The target is an MmcQ/YjbR family DNA-binding protein from Lacticaseibacillus. Its binding site is mostly helical, mixing acidic side chains with hydrophobic patches.

Target sequence: MTRDDFIQYCKDHYPAVVDRPFMKFPDYVALRHPDGKWFAVVMNVPAAKMGLLGDGELDIVDLKCDPELNSILQAQPNFRPGYHMNKAHWLTALLPAFKSAEELGELIDGSYEATR

The starting binder, an antibody Fv: VH: DVQLQESGPSLVKPSQTLSLTCSVTGDSEKVKSASWIRKFPGNRLEYMGYVLYHGTAYYNPSLKSRISITRDTSKNQYYLDLNSVTTEDTATYYCANGGGTYWGQGTLVTVSA VL: DIVLTQSPATLSVTPGNSVSLSCRASQSILMFLHWYQQKSHESPRLLIKYAIVRESGIPSRFSGSGSGTDFTLSINSVETEDFGMYFCQQSHMKRRTFGGGTKLEIK

Predicted complex (target, then binder):
Amino acid sequence: MTRDDFIQYCKDHYPAVVDRPFMKFPDYVALRHPDGKWFAVVMNVPAAKMGLLGDGELDIVDLKCDPELNSILQAQPNFRPGYHMNKAHWLTALLPAFKSAEELGELIDGSYEATR
Amino acid sequence: DVQLQESGPSLVKPSQTLSLTCSVTGDSEKVKSASWIRKFPGNRLEYMGYVLYHGTAYYNPSLKSRISITRDTSKNQYYLDLNSVTTEDTATYYCANGGGTYWGQGTLVTVSA
Amino acid sequence: DIVLTQSPATLSVTPGNSVSLSCRASQSILMFLHWYQQKSHESPRLLIKYAIVRESGIPSRFSGSGSGTDFTLSINSVETEDFGMYFCQQSHMKRRTFGGGTKLEIK
């Protein structure tokens, strides 16, 4: 799945605002509640930053995650500790590893609820 | 502490709409989403659907044409409507929070002529 | 749709012995599998969430393992209060389904 697929899913299923709040990283996207709290941060990053071989880049998303579930999922191959975020409360998903945003649906729901 | 309580009719005629209410009392801020689950005779559980705090609902595909799950945030209530019932809809109906931590006691609904 | 197959349908055990209950998913559900206990005339009780996380207040003799498609609930040293129905439930893809259940009964 691409970053655009993820962003569109969130716009279709949540009251969500698309924002670009990072002056140093103009391509990063924050998905936020209408009241301003962020529930997802979407980035395109070098594969090496995710511990992958090769010279390419990949789309990732950071989601807020309950610490118990976060520690479990960080041990799974398609997840990483939250990139540029508090790693006890945020989780990175490698978007190319998922066919659709629905595969992350439970995690998106959790992040949206936790950032309310 | 949180309490969930199902209420509604115990007997419904075939082809009618079954309407149930889930009332949340106590520390209601801990219930941000609600689910409806039913138990058939023979101990089979069916997840009917759930509604998130912002009002979006997700339904079991087998029920999608005749189910509606809604909420009223001002009353701390969640609602199940099941249209066009048959005797096969006879079951004990439960409401629960989305995480399954808190459950109502269940209410038996019989569909009979 | 995601189908959960529980086996065995019935499991007879002498108290004090250990058992394992199986739940198999028709496709990968990652870690989004949950275990419930339901005793006669009671509401379901959450035991294990996310395949391996024991819910608060659940005795340590209950444990969960697995990921992807194959999941196990283990009960070490079964007690008489443990007899009843056990259900797995998945929440992957915002599609929530129950398995058919395993009846745990006294041998």

Numbering is sequential along each chain rather than following an antibody scheme. Binder residues are marked heavy-chain or light-chain, and unmarked residues belong to the target. All structures and outcomes here come from computation, not from an assay. Each variant is built on, and compared with, the best design so far, called the reference.

The first variant pairs heavy-chain L52E with light-chain H92N, replacing residues that rest against the target's Asp109 and Glu103, respectively. Is it predicted to bind more strongly or more weakly? Far more weakly. No reliable pose emerges, but placing a glutamate beside Asp109 plausibly causes charge repulsion.

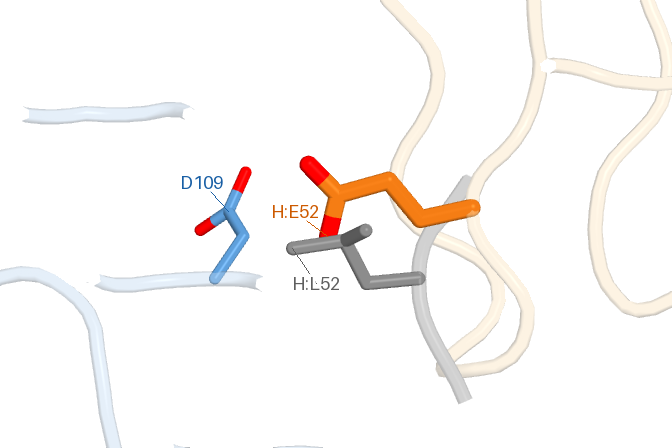
Heavy-chain L52E beside Asp109, with the old side chain gray, the new one orange and the target blue. In every panel, a dashed line is a polar contact in that particular model; only those that persist from model to model count as bonds in the text.

Heavy-chain Leu52 touches Asp109, while heavy-chain Tyr53 lies against Tyr112, Glu113 and Arg116. Are heavy-chain L52I and Y53M together likely to strengthen binding? No, they are predicted to weaken it. The isoleucine only grazes Asp109, and the methionine misses Tyr112. Either loss of packing could be responsible.

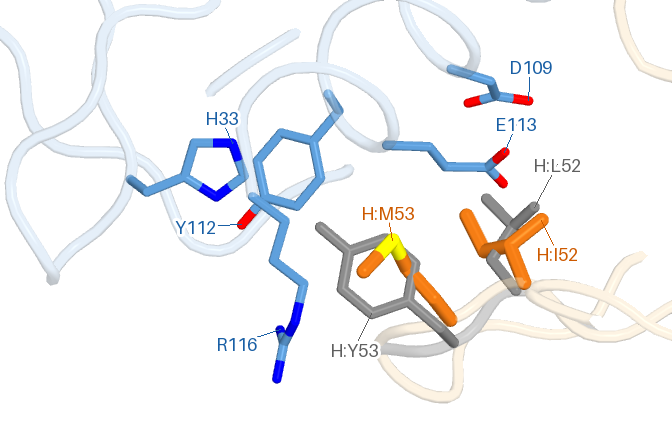
Heavy-chain Y53M and L52I near target Asp109, Tyr112, Glu113 and Arg116.

Heavy-chain His54 sits against Tyr14, Pro15 and Tyr112, and light-chain Met31 against Ile72 and Leu73. Does combining heavy-chain H54F with light-chain M31L favour binding or disfavour it? The prediction favours it, and this variant becomes the reference. The phenylalanine keeps the same partners, while the leucine touches Ile72 and Gln76. A less polar ring may suit the tyrosine and proline patch, though neither mutation can be credited alone.

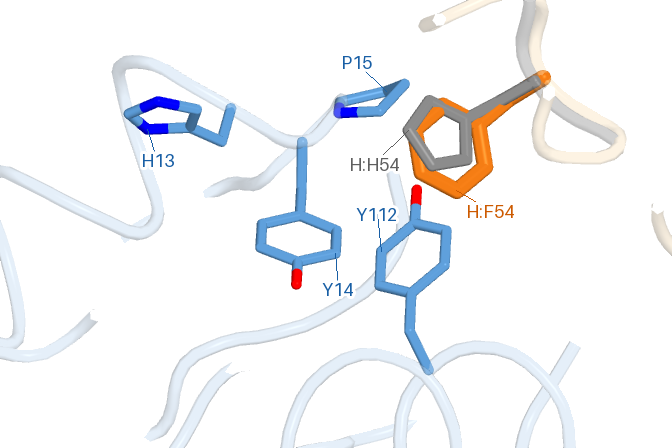
Heavy-chain H54F with target His13, Tyr14, Pro15 and Tyr112.

Light-chain Lys94 hydrogen-bonds to Tyr9 and Tyr14, touches Gly105 and forms a salt bridge with Asp109, which heavy-chain Leu52 also contacts. Would you call light-chain K94P plus heavy-chain L52F a favourable change? It is computed to be highly unfavourable. The phenylalanine still meets Asp109, but the proline makes no lasting contact, and heavy-chain Tyr53 leaves Tyr112 and Glu113. Losing the lysine's polar network probably outweighs the hydrogen bonds gained elsewhere.

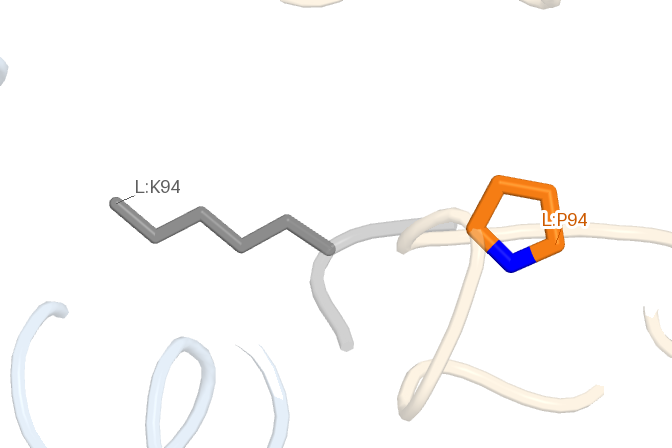
Light-chain K94P, with the old binder laid onto the new pose.

Heavy-chain F54R replaces the ring lying against Tyr14, Pro15 and Tyr112. Is this predicted to improve on the reference? No, it is a large step backward. The complex cannot be placed with confidence, but a charged side chain is probably a poor match for this largely hydrophobic patch.

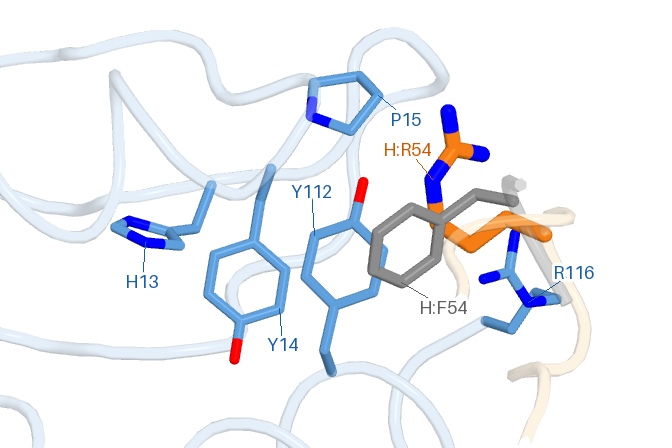
Heavy-chain F54R near target Tyr14, Pro15, Tyr112 and Arg116.

Light-chain Arg96 forms a salt bridge with Glu106. Is the light-chain R96Q variant a stronger or weaker binder in the prediction? Much weaker. Glutamine finds no steady partner on the target, suggesting that the arginine's charge, reach or both matter here.

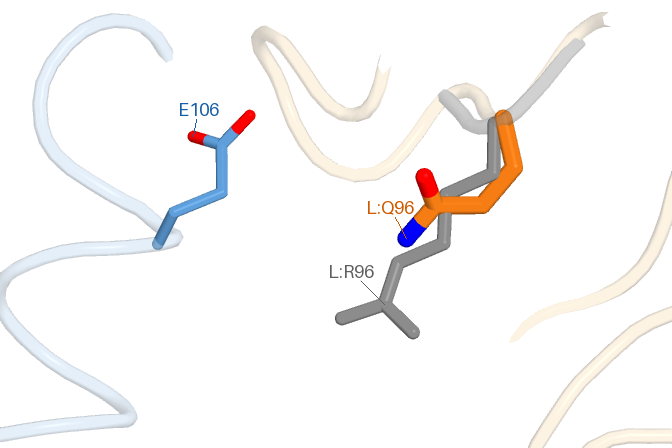
Light-chain R96Q and target Glu106.

Now take light-chain L31G and R96N, where the leucine touches Ile72 and Gln76 and the arginine pairs with Glu106. Are they likely to strengthen binding? No, predicted binding falls sharply. Neither new residue holds on to the target, and light-chain Lys49 loses a salt bridge with Glu68. Removing the arginine could be enough to explain this, so the glycine's cost is unclear.

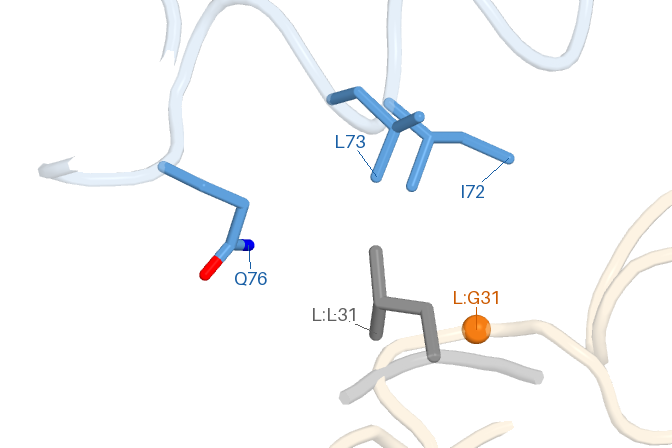
Light-chain L31G with target Ile72, Leu73 and Gln76.

Light-chain R96Y exchanges that same partner of Glu106 for tyrosine. Does this favour binding or disfavour it? The prediction disfavours it, though less severely than glutamine. Tyrosine hydrogen-bonds to Glu106, perhaps partly replacing the salt bridge. Nearby, light-chain Lys94 gains contact with Glu102 but loses its hydrogen bond to Tyr9.

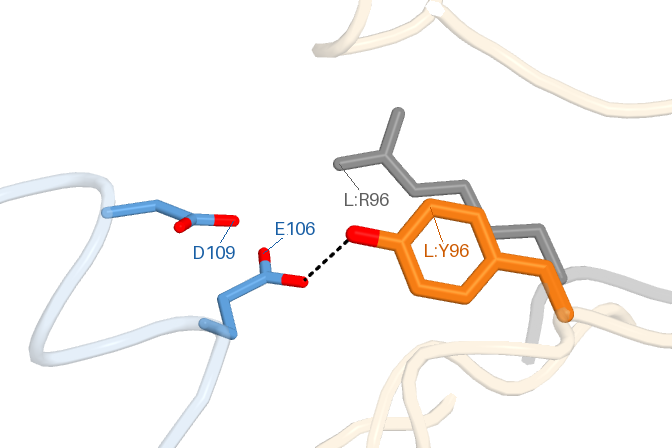
Light-chain R96Y near target Glu106 and Asp109.

Consider heavy-chain Y58F with light-chain L30V, K49R and Y50F. In that order, the old residues graze His13, graze Phe98, pair with Glu68 and rest on Leu69. Could this be a favourable change? It is predicted to be very unfavourable. The arginine bridges to both Asp66 and Glu68, and light-chain Phe50 keeps Leu69, but the other two lose their light contacts. These small shifts do not readily explain so large a drop.

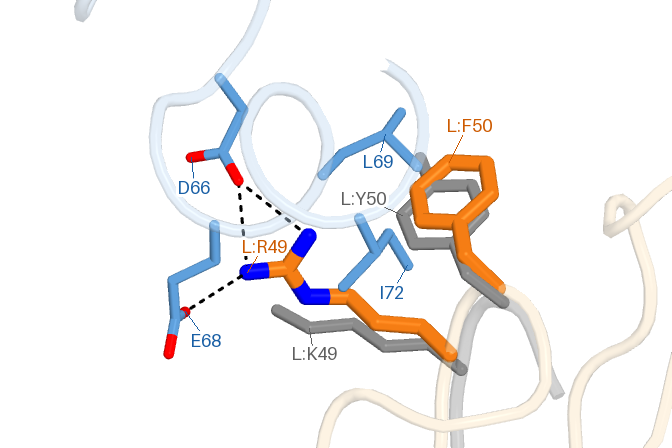
Light-chain K49R and Y50F with target Asp66, Glu68, Leu69 and Ile72.

Light-chain Val53 lies against Glu68. Is light-chain V53I predicted to be an improvement? Yes, and it joins the reference. The longer side chain keeps Glu68 and also reaches Ile72, probably improving hydrophobic packing. Light-chain Tyr50 also gains packing and a hydrogen bond with Glu106.

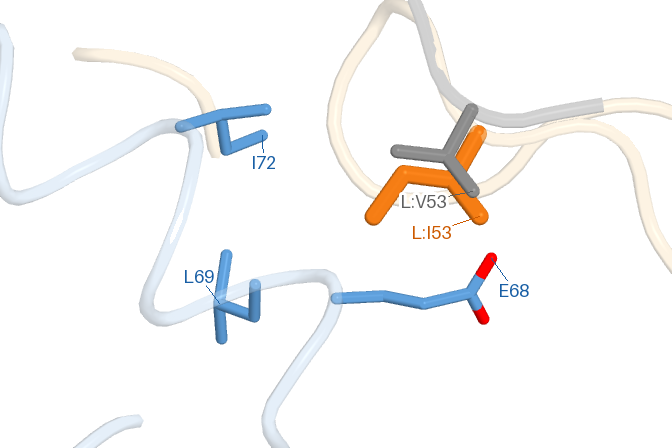
Light-chain V53I beside target Glu68, Leu69 and Ile72.

Another variant combines heavy-chain Y58H with light-chain Y50F, I52T and R96K. The old residues respectively brush His13, touch Leu69 while hydrogen-bonding to Glu106, cover Ile72 and pair with Glu106. Is predicted binding stronger or weaker? Weaker. The histidine and lysine make no stable contact, the phenylalanine packs without the hydrogen bond, and the threonine hardly reaches Ile72. Any of these losses might contribute, and here keeping a positive charge does not keep the salt bridge.

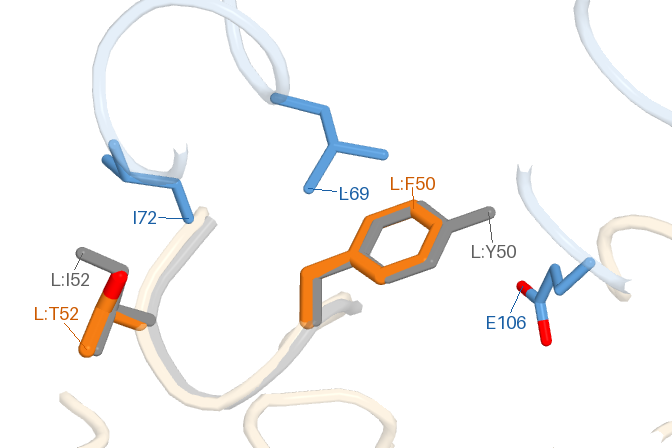
Light-chain Y50F and I52T near target Leu69, Ile72 and Glu106.

Heavy-chain L52I and F54Y alter residues facing Asp109 and the patch around Pro15. Light-chain S91T and M93D alter one that skims Glu106 and one resting on Glu102 and Glu103. Are the four together likely to strengthen binding? No, they are expected to weaken it greatly. There is no trustworthy pose to inspect, although an aspartate beside two target glutamates is a reasonable suspect.

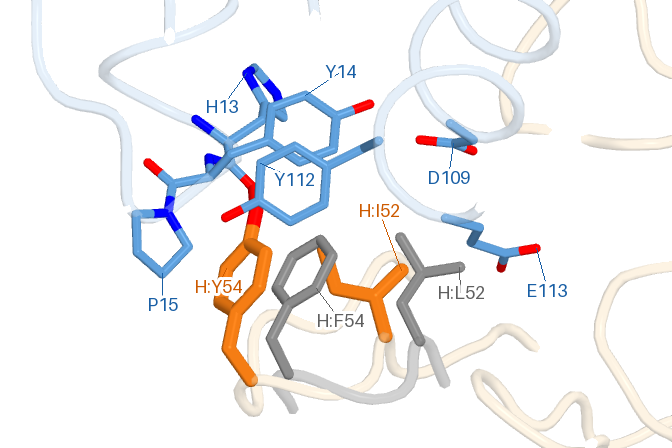
Heavy-chain F54Y and L52I with target Tyr14, Pro15, Asp109 and Tyr112.

Light-chain K94I changes only the lysine that engages Tyr9, Tyr14, Gly105 and Asp109. Does it favour binding or disfavour it? The prediction strongly disfavours it. Isoleucine packs against Glu102, but its side chain offers neither hydrogen bonds nor charge. As with proline, the likely cost is the lost polar network.

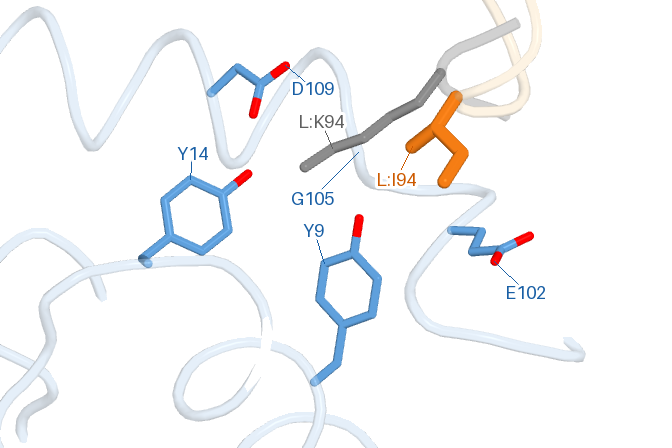
Light-chain K94I among target Tyr9, Tyr14, Glu102, Gly105 and Asp109.

Heavy-chain F54Y, at the Pro15 patch, now accompanies light-chain L30T, I52K and R96P. The old leucine brushes Phe98 and Glu103, the isoleucine covers Ile72, and the arginine pairs with Glu106. Would you say this set is favourable? It is computed to be strongly unfavourable. The tyrosine keeps the ring's contacts, but the lysine only grazes Ile72, and the threonine and proline have no steady partners. Losing the arginine probably contributes.

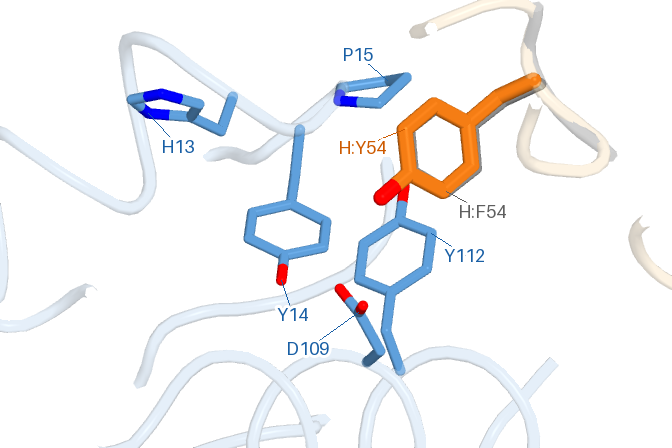
Heavy-chain F54Y near target His13, Tyr14, Pro15 and Tyr112.

Light-chain I52M and R96Y again replace the residues meeting Ile72 and Glu106. Is this variant predicted to improve on the reference? No, it is a step backward. Methionine retains Ile72, while this time tyrosine makes no lasting contact. Since light-chain R96Y is unfavourable alone, the methionine need not be at fault.

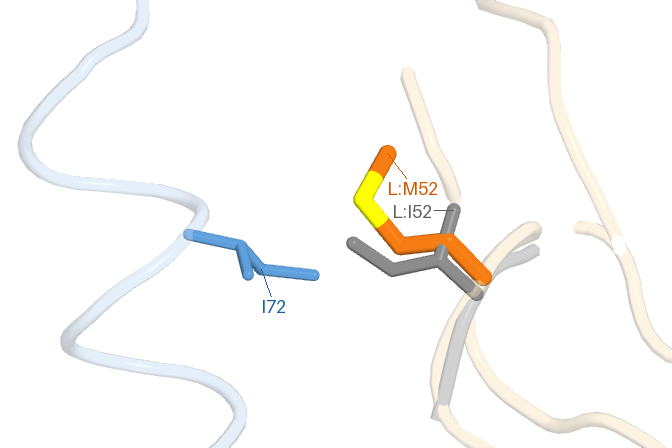
Light-chain I52M and target Ile72.

Light-chain His92 rests on Glu103, and light-chain Lys94 engages Tyr9, Tyr14, Gly105 and Asp109. Do light-chain H92F and K94R make a stronger or weaker predicted binder? Stronger, and both are carried forward. Phenylalanine keeps Glu103. Arginine preserves the lysine's network, packs against Glu102 and hydrogen-bonds to it through the backbone. Heavy-chain Thr56 and Tyr58 also gain hydrogen bonds with His13. The wider network may explain the gain, but the two mutations' effects cannot be separated.

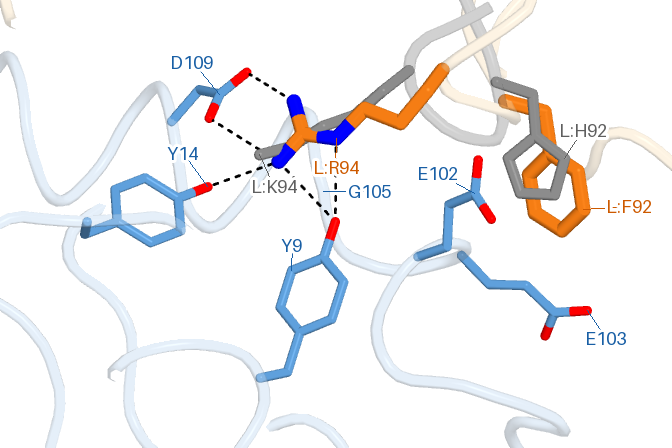
Light-chain K94R and H92F with target Tyr9, Tyr14, Glu102, Glu103 and Asp109.

Take heavy-chain L52F, facing Asp109, together with light-chain L30I, M93G and R95H. The light-chain leucine skims Asn78, Phe79 and Phe98, the methionine lies against Glu102 and Glu103, and the arginine grazes Glu102. Is this set likely to strengthen binding? Yes, according to the prediction, and it becomes the reference. The isoleucine settles against Gln76, Phe79 and Phe98, and the phenylalanine keeps Asp109, while the glycine makes faint contact and the histidine none that lasts. Better packing, including light-chain Leu31 against Leu73, may offset losses elsewhere: heavy-chain Tyr53 leaves Tyr112, and light-chain Arg96 loses its salt bridge. That bridge may therefore not be the whole reason why replacing light-chain Arg96 is costly.

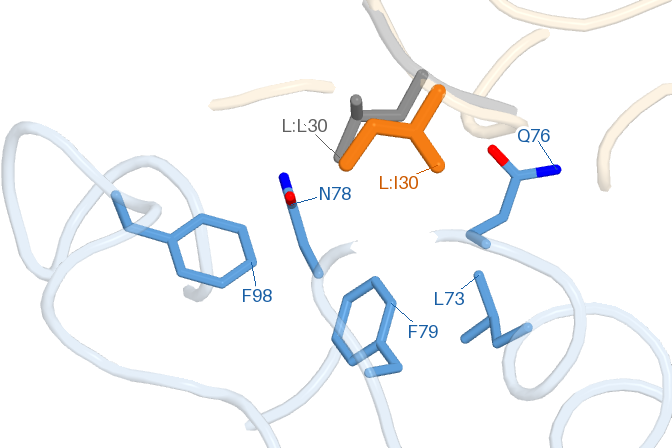
Light-chain L30I near target Gln76, Asn78, Phe79 and Phe98.

This last variant is the best overall, with a confidently modelled interface and far better predicted binding than the start. It carries heavy-chain L52F and H54F, and light-chain L30I, M31L, V53I, H92F, M93G, K94R and R95H.

Final sequence: VH: DVQLQESGPSLVKPSQTLSLTCSVTGDSEKVKSASWIRKFPGNRLEYMGYVFYFGTAYYNPSLKSRISITRDTSKNQYYLDLNSVTTEDTATYYCANGGGTYWGQGTLVTVSA VL: DIVLTQSPATLSVTPGNSVSLSCRASQSIILFLHWYQQKSHESPRLLIKYAIIRESGIPSRFSGSGSGTDFTLSINSVETEDFGMYFCQQSFGRHRTFGGGTKLEIK

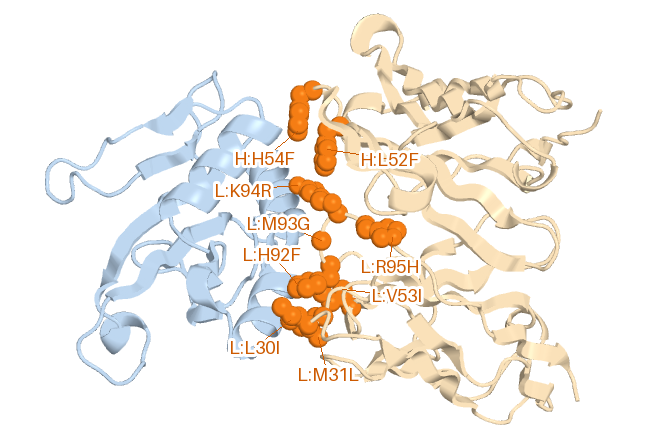
The final complex, with the target pale blue, the binder pale orange and side chains that differ from the start as orange spheres.

So what does this target want? Along its acidic helix, the predictions favour long, positively charged side chains. Light-chain position 94 needs arginine or lysine to link Asp109, Tyr9 and Tyr14. Light-chain position 96 is best left as arginine, since every variant replacing it fares worse, even though Glu106 ends up hydrogen-bonded to light-chain Tyr50 and Ser91 instead.

Around that centre, the predictions favour rings and aliphatic packing. Heavy-chain Phe54 covers Tyr14, Pro15 and Tyr112, flanked by heavy-chain Tyr53 at Arg116 and heavy-chain Thr56 and Tyr58 at His13. Light-chain Leu31, Ile52 and Ile53 surround Ile72, while light-chain Ile30 meets Phe79 and Phe98. Of the retained mutations, only light-chain V53I is shown to help by itself.

The predictions argue against arginine at heavy-chain position 54 and uncharged residues at light-chain positions 94 and 96. More tentatively, because the evidence comes from combined mutations, they also discourage acidic side chains facing Asp109, Glu102 or Glu103, and removing the hydroxyls of light-chain Tyr50 and heavy-chain Tyr58.